The target is a polyprenyl synthetase family protein from Micrococcales.

Target sequence: GPQAASDIEAAGLPLGEAFQLRDDVLGVFGDPAVTGKPAGDDLREGKRTVVVARTLALLPDAQGPEATVLVSALGNPHLTETEVARVREVIVASGALDAVEQLITDLAVRGHALLDLADLAEPGRGLLTDLAHAAVDRAA

Starting minibinder sequence: MSFFARVFRRFFKRLKRLVREMEEDEDASEDLKETVEAIFAFFRHMFKRYRRYYGSDDLDDDEEELEDLADEFAD

A model of the two together, with the target as the first chain:
């Protein structure tokens, strides 16, 4: 009914953000065998995702070599796998990946809590709670 | 294929099975029917969100499948 739909739409906000952030992570770190895309495809497209933005914010020197590695990679359609690996190292060393992963977890926990408050019937409840847990699966 | 599309396709199989079982047995409680309607609303919200931020055409087929099943369920 209207109440159940409204309760689930409220959970959609944090879960939607979690799925979008997971996409951002996988666009840089995703395995082609799983994503169906070349490794680091978002970098070649020049996407300034949350992962990229946080990396630049956490790096101690915006003019330093790490920031230069990331900025010069963005939008380069000819990035090699070695160059993608270097960008990944910069992002990890900055702490940005860990920060985004924690945000995904926090959002998924919020979404799951909102689903728990909804008056949902099985087996539909199990479907939605399993879906909320999928957001934290780094390999999926 | 986006992470959301992969998750949707996996969980859509479960949703489709549930709808088909509800049609076959006709024993589904009103609470379960309301829960299924809410699941459709949730996925619609997610598709709307993804189009707003990513404008992805690779979700068109998935969204069509969702709406086809929703039409079947409404019958």
């Amino acid at each position: 009914g209207p109440q159940a739909a409204s309760d689930i739409e409220a959970a959609g906000l944090p879960l939607g953000e979690a799925f979008q952030l997971r996409d951002d992570v996988l666009g840089v770190f995703g395995d082609p065998a799983v994503t169906g895309k070349p490794a680091g495809d978002d970098l070649r497209e020049g996407k300034r995702t949350v992962v990229v933005a946080r990396t630049l914010a956490l790096l101690p020197d915006a003019q330093g070599p790490e920031a230069t590695v990331l900025v010069s990679a963005l939008g380069n359609p000819h990035l090699t796998e070695t160059e993608v690996a270097r960008v990944r190292e910069v992002i990890v060393a900055s702490g940005a990946l860990d920060a985004v992963e924690q945000l995904i977890t926090d959002l998924a926990v919020r979404g799951h809590a909102l689903l728990d408050l909804a008056d949902l019937a099985e087996p539909g409840r199990g479907l939605l709670t399993d879906l909320a847990h999928a957001a934290v699966d780094r390999a999926a | 294929m986006s992470f959301f599309a992969r998750v949707f396709r996996r969980f859509f199989k479960r949703l489709k099975r549930l709808v088909r079982e509800m049609e076959e047995d006709e024993d589904a409680s009103e609470d379960l029917k309301e829960t299924v309607e809410a699941i459709f609303a949730f996925f619609r919200h997610m598709f709307k969100r993804y189009r707003r931020y990513y404008g992805s055409d690779d979700l068109d087929d998935d969204e069509e499948e969702l709406e086809d099943l929703a039409d079947e369920f409404a019958d």

All structures and outcomes here are computed predictions about the interface, and none has been checked by experiment.

Design 1 introduces F11L+A38V into the starting binder and scores level with it, so the start remains the working design. On binder helix 1, L11 keeps the phenylalanine's contacts with target L127 and L131 but loses D130. On helix 2, V38 stays against target I8 and trades A4 for A5. Both sites remain hydrophobic, which may explain the tolerance.

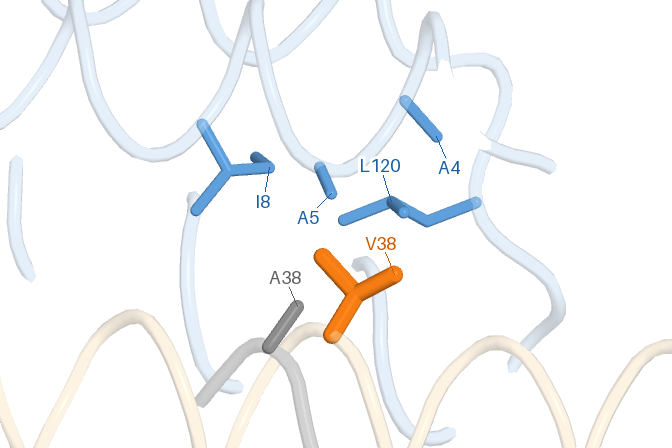
A38V beside target A4, A5, I8 and L120, with the old side chain in gray, the new one in orange and target residues in blue. Here and below, any dashes link polar atoms that lie close in one sampled model; the description keeps to bonds found in a majority of the models.

Design 2, F42L+Y53N, leaves predicted affinity about the same and is not kept. In helix 2, F42 reaches target I8, G12, L15, L128 and L131, whereas leucine retains only I8. Binder N53 stays against target Q20 and adds a hydrogen bond to it, possibly offsetting the loss.

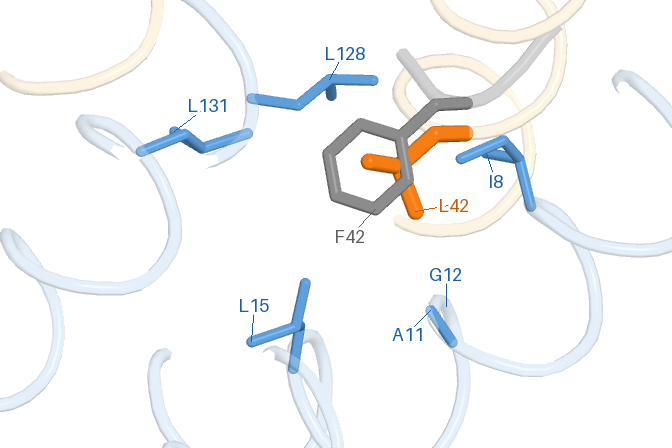
F42L with target I8, G12, L15, L128 and L131.

With E34R, design 3 performs much like the working design in silico and is set aside. The helix 2 glutamate hydrogen-bonds to the backbone of target G1, while arginine only grazes G1 and A4. That bond at the end of the target chain appears to contribute little.

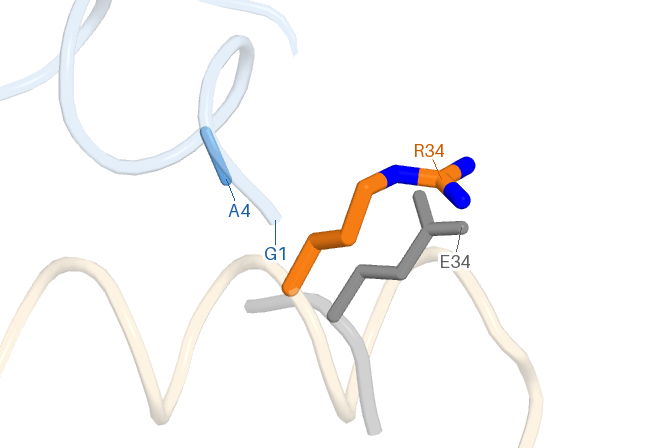
E34R near target G1 and A4.

Design 4 carries M1P+R49T, and the modelled interaction is essentially unchanged, so neither is retained. Proline at the binder's N-terminus loses a backbone hydrogen bond to target T35. In helix 2, the short T49 still meets target G16 but gives up arginine's contact with E17 and hydrogen bond to Q20. Neither original residue seems essential.

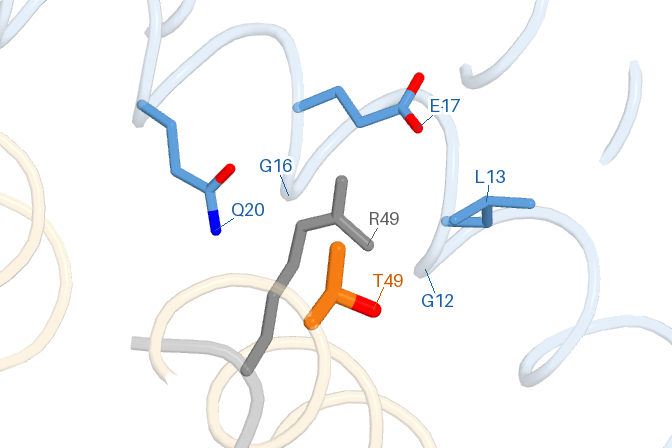
R49T with target G16, E17 and Q20.

Design 5, V7Y+L32F, scores below the working design. In helix 1, Y7 keeps valine's contacts with target F19 and A134 but loses L131, while position 32 in helix 2 shifts from target A121 and P123 to E122 and P123. Either ring may be too bulky for its site, but their effects are not separated.

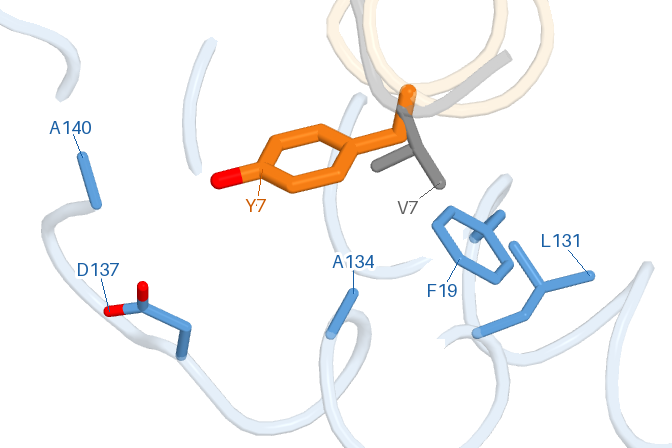
V7Y among target F19, L131 and A134.

In design 6, R6N+L18V, predicted affinity falls. Binder R6 hydrogen-bonds to the backbone of target A140, whereas the shorter asparagine only brushes target V34. Further along helix 1, V18 preserves leucine's contact with target P123. The lost bond is a plausible cause, although the smaller valine could also contribute.

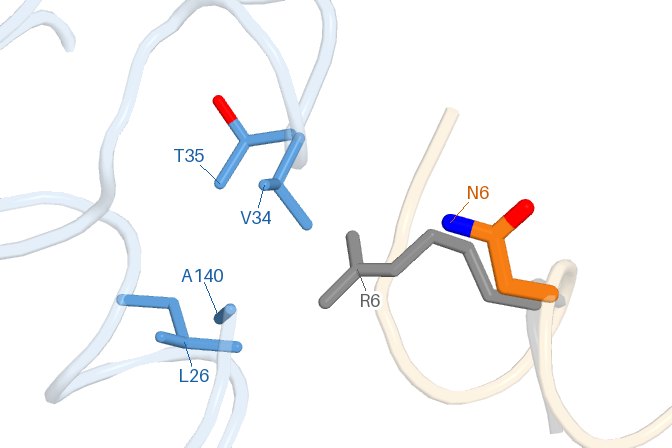
R6N with target L26, V34, T35 and A140.

Design 7 combines F4M+F11S in helix 1 and outperforms the start in silico, becoming the working design. Where F4 hardly reaches target D23, M4 lies against F19 and hydrogen-bonds to D23 through its own backbone. S11 largely withdraws from target L127, D130 and L131, while binder F8 now meets target F19 and L131, and binder S2 bonds to target D23. Removing the two rings may let the helix settle differently, but neither mutation can be credited alone.

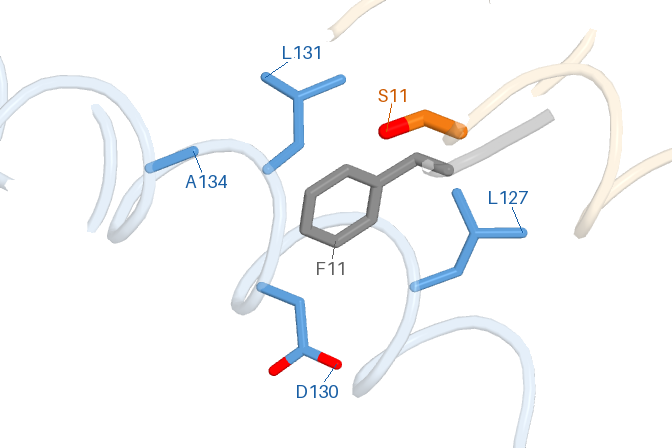
F11S facing target L127, D130, L131 and A134.

Design 8 makes the mutation F3L, and the modelled interaction gets much weaker. Leucine keeps contact with target R22, L26 and A140 but loses F19, and the hydrogen bonds from binder positions 2, 3 and 4 to target D23 disappear. An aromatic ring here probably positions the beginning of helix 1, where free backbone amides suit an aspartate partner.

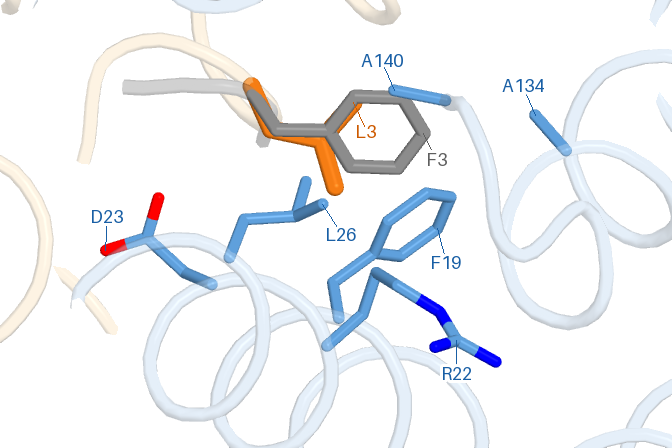
F3L with target F19, R22, D23 and L26.

Design 9, A38L, is superior by the score and becomes the working design. Alanine at this helix 2 position touches target A5 and I8, while leucine lies against A4 and A5. The larger side chain may cover this nonpolar patch more fully, and the gain comes despite loss of the bond between binder S2 and target D23.

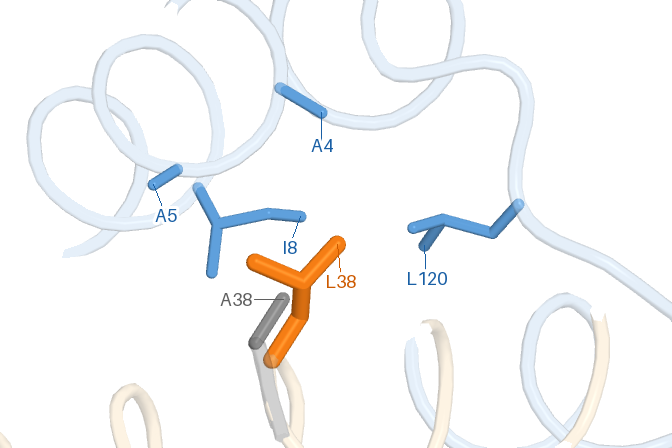
A38L beside target A4, A5, I8 and L120.

With F3Y+R49Y in design 10, predicted affinity rises, and both mutations join the working design. Y3 preserves the ring's contacts with target F19, R22, L26 and A134, loses A140, and adds a hydrogen bond to the A134 backbone. Y49 keeps arginine's bond to target Q20, rests against that residue, and adds bonds to the backbone of G16 and E17. Tyrosine's pairing of a ring with a hydroxyl plausibly suits both sites, though the share of each is unknown.

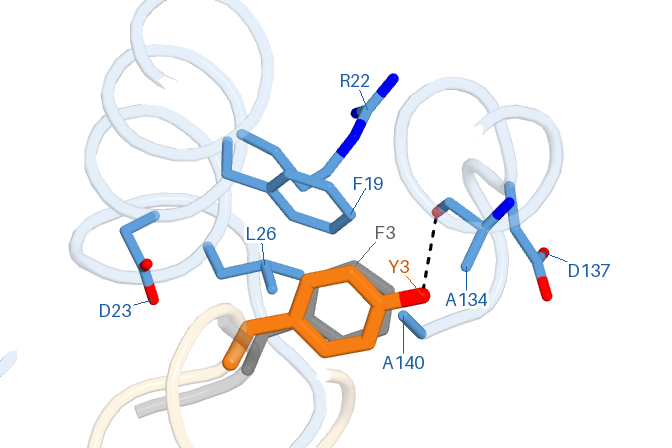
F3Y with target F19, R22, D23, L26 and A134.

Design 11, H45A, underperforms the new working design in silico. The helix 2 histidine rests on target E9 and G12, and alanine makes no lasting contact. Binder Y3 also loses target F19, R22 and its bond to A134, so the cost may extend beyond the mutated site.

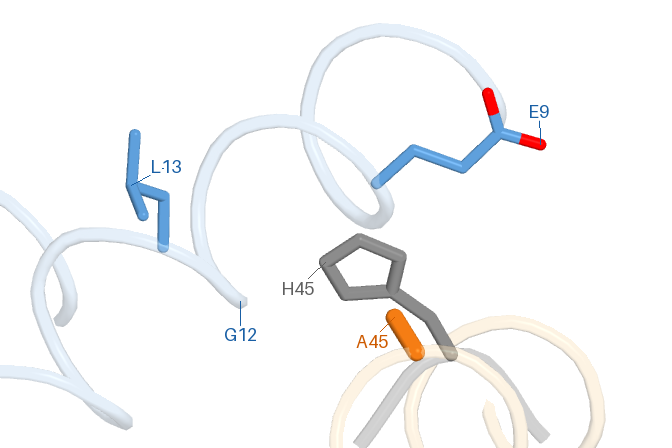
H45A opposite target E9, G12 and L13.

Design 12 introduces V7L and scores far below the working design. Leucine keeps target F19 and A134 and even adds L131, but binder Y3, one helical turn away, no longer nestles against target F19 and A134. The extra bulk may displace this neighbour, costing more than the new contact provides.

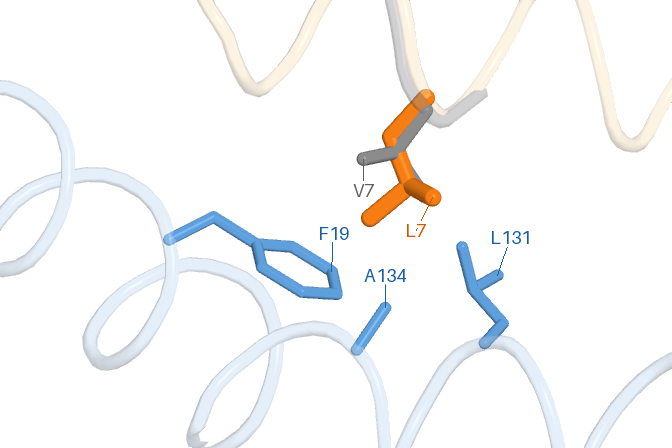
V7L among target F19, L131 and A134.

In design 13, V7R, the modelled interaction gets weaker. Arginine gives up valine's close fit against target F19 and A134 and only skims L131, A134 and D137, while binder Y3 again loses target F19. Together with the tyrosine and leucine variants, this suggests that position 7 has room only for a small side chain.

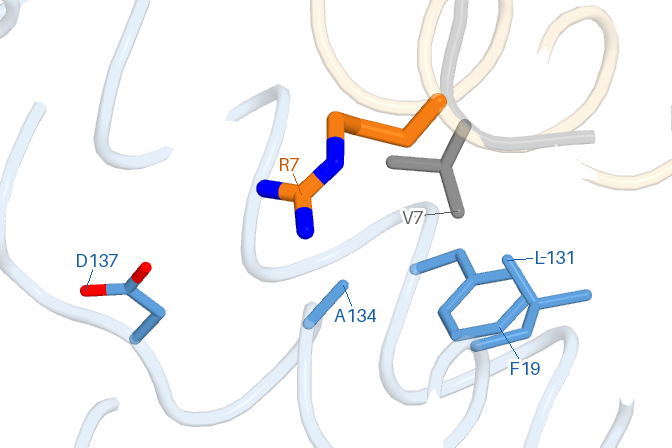
V7R with target F19, L131, A134 and D137.

Design 14, F42Y, is inferior by the score. The ring still meets target I8, L15 and L128 but loses L115 and L131. This pocket is lined with aliphatic side chains, which probably offer the hydroxyl neither room nor a hydrogen-bond partner.

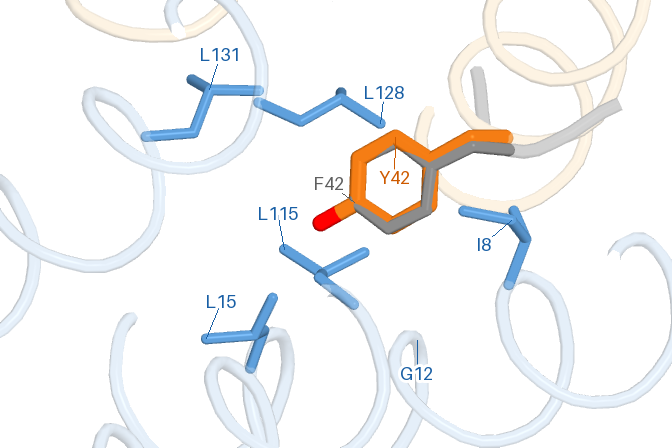
F42Y with target I8, L15, L115, L128 and L131.

Design 15 pairs D31K+I39V in helix 2, and predicted affinity holds steady, leaving the working design in place. D31 has only marginal contact with target A121, whereas K31 lies against it and forms a salt bridge with target D119. The smaller V39 keeps target L128 but loses G124. A gain and a loss may cancel, or both may be minor.

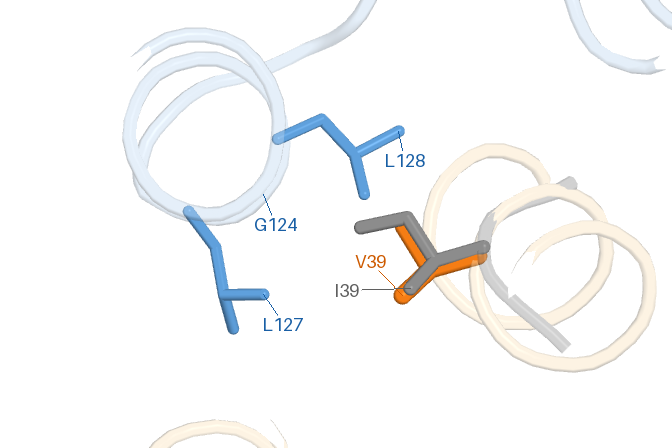
I39V beside target G124, L127 and L128.

With F42G+M46L, design 16 underperforms by a wide margin in silico. Glycine vacates the pocket formed by target I8, L15, L115, L128 and L131, while L46 touches target G12 as methionine does. The missing ring is the likelier cause, and glycine may also loosen helix 2, although the pair does not isolate it.

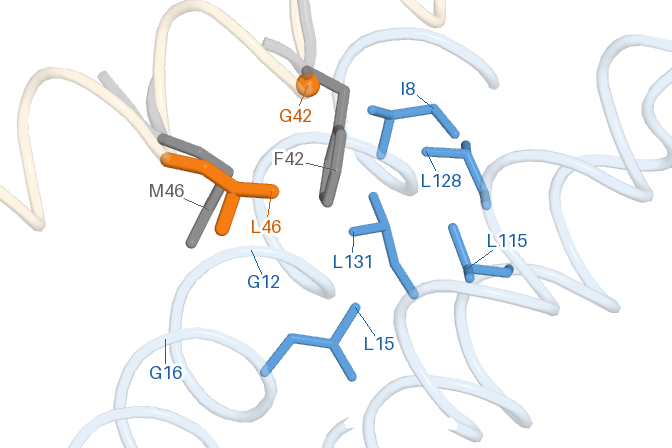
F42G and M46L with target I8, G12, L15, L115, L128 and L131.

Design 17, E21D+D58A, scores on a par with the working design and is not carried forward. Neither binder position 21 in helix 1 nor position 58 in a loop has a persistent target contact before or after mutation, consistent with the neutral result.

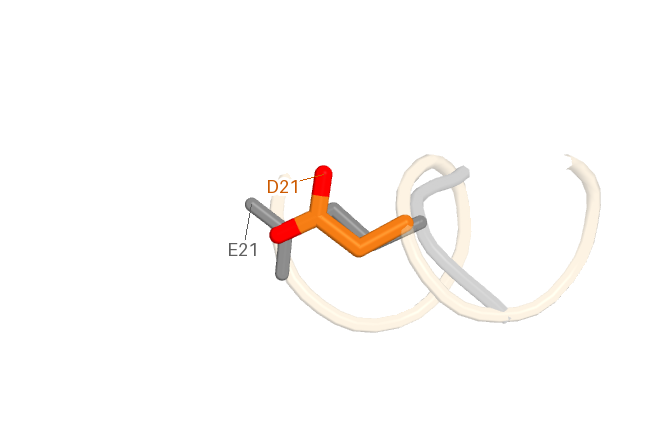
E21D, with no target residue near enough to be drawn.

In design 18, K48R+L69V, predicted affinity drops. These positions, in binder helices 2 and 3, make no stable contact with the target in either form. Elsewhere, binder Y3 and Y49 lose their close fit against target A134 and Q20, respectively, but the contacts do not reveal how the mutations cause the decline.

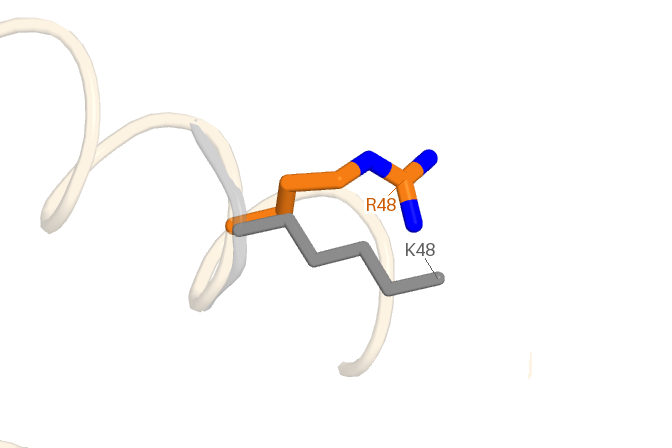
K48R, with no target residue within drawing range.

Design 19, I39V+Y53N, scores below the working design. V39 again keeps target L128 and loses G124, and position 53 only grazes target Q20 with either side chain. Binder Y49 also stops resting against target Q20. Each mutation appears earlier in a neutral pair, so their effects seem to depend on the surrounding sequence.

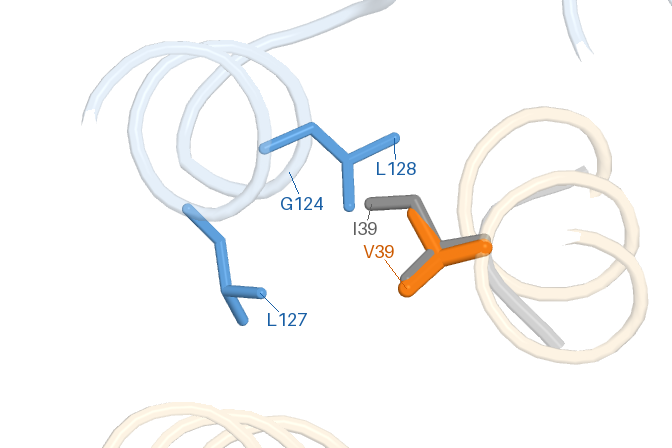
I39V with target G124, L127 and L128.

The best design overall is design 10, which carries F3Y+F4M+F11S+A38L+R49Y. It scores far above the start, and its interface is predicted with confidence.

Final sequence: MSYMARVFRRSFKRLKRLVREMEEDEDASEDLKETVELIFAFFRHMFKYYRRYYGSDDLDDDEEELEDLADEFAD

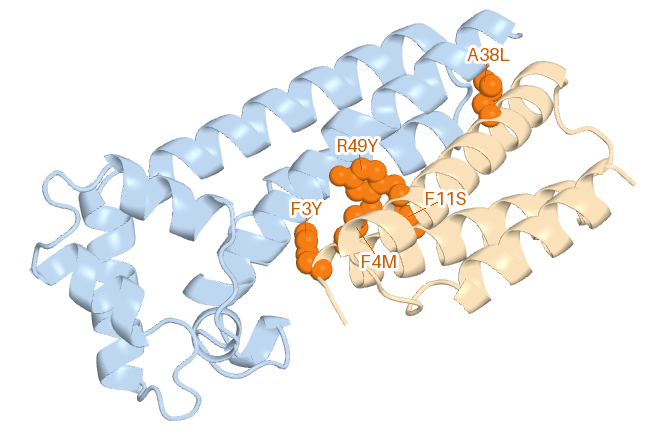
The whole final complex, with the target in pale blue, the binder in pale orange and side chains that differ from the start as orange spheres.

The predictions favor a binder that lays two helices across the target's hydrophobic surface, with hydrogen bonds around target Q20 and D23. On helix 1, they favor an aromatic residue at position 3 against target F19, R22 and L26, with the backbone of positions 3 and 4 bonded to target D23 and a compact valine at position 7. Binder M4 and S11 are favored as a pair, with F8 covering target F19 and L131. Binder R14 forms a salt bridge with target D130, though its contribution is untested.

On helix 2, the predictions favor leucine at position 38 over target A4, A5 and L120, phenylalanine at 42 in the aliphatic pocket, and histidine at 45 against target E9 and G12. Tyrosine at 49, introduced together with Y3, bonds to target G16, E17 and Q20, and isoleucine is the safer choice at 39. The changes to avoid for predicted affinity are leucine at 3, larger residues at 7, tyrosine or probably glycine at 42, and alanine at 45, along with the pairs R6N+L18V, K48R+L69V and I39V+Y53N.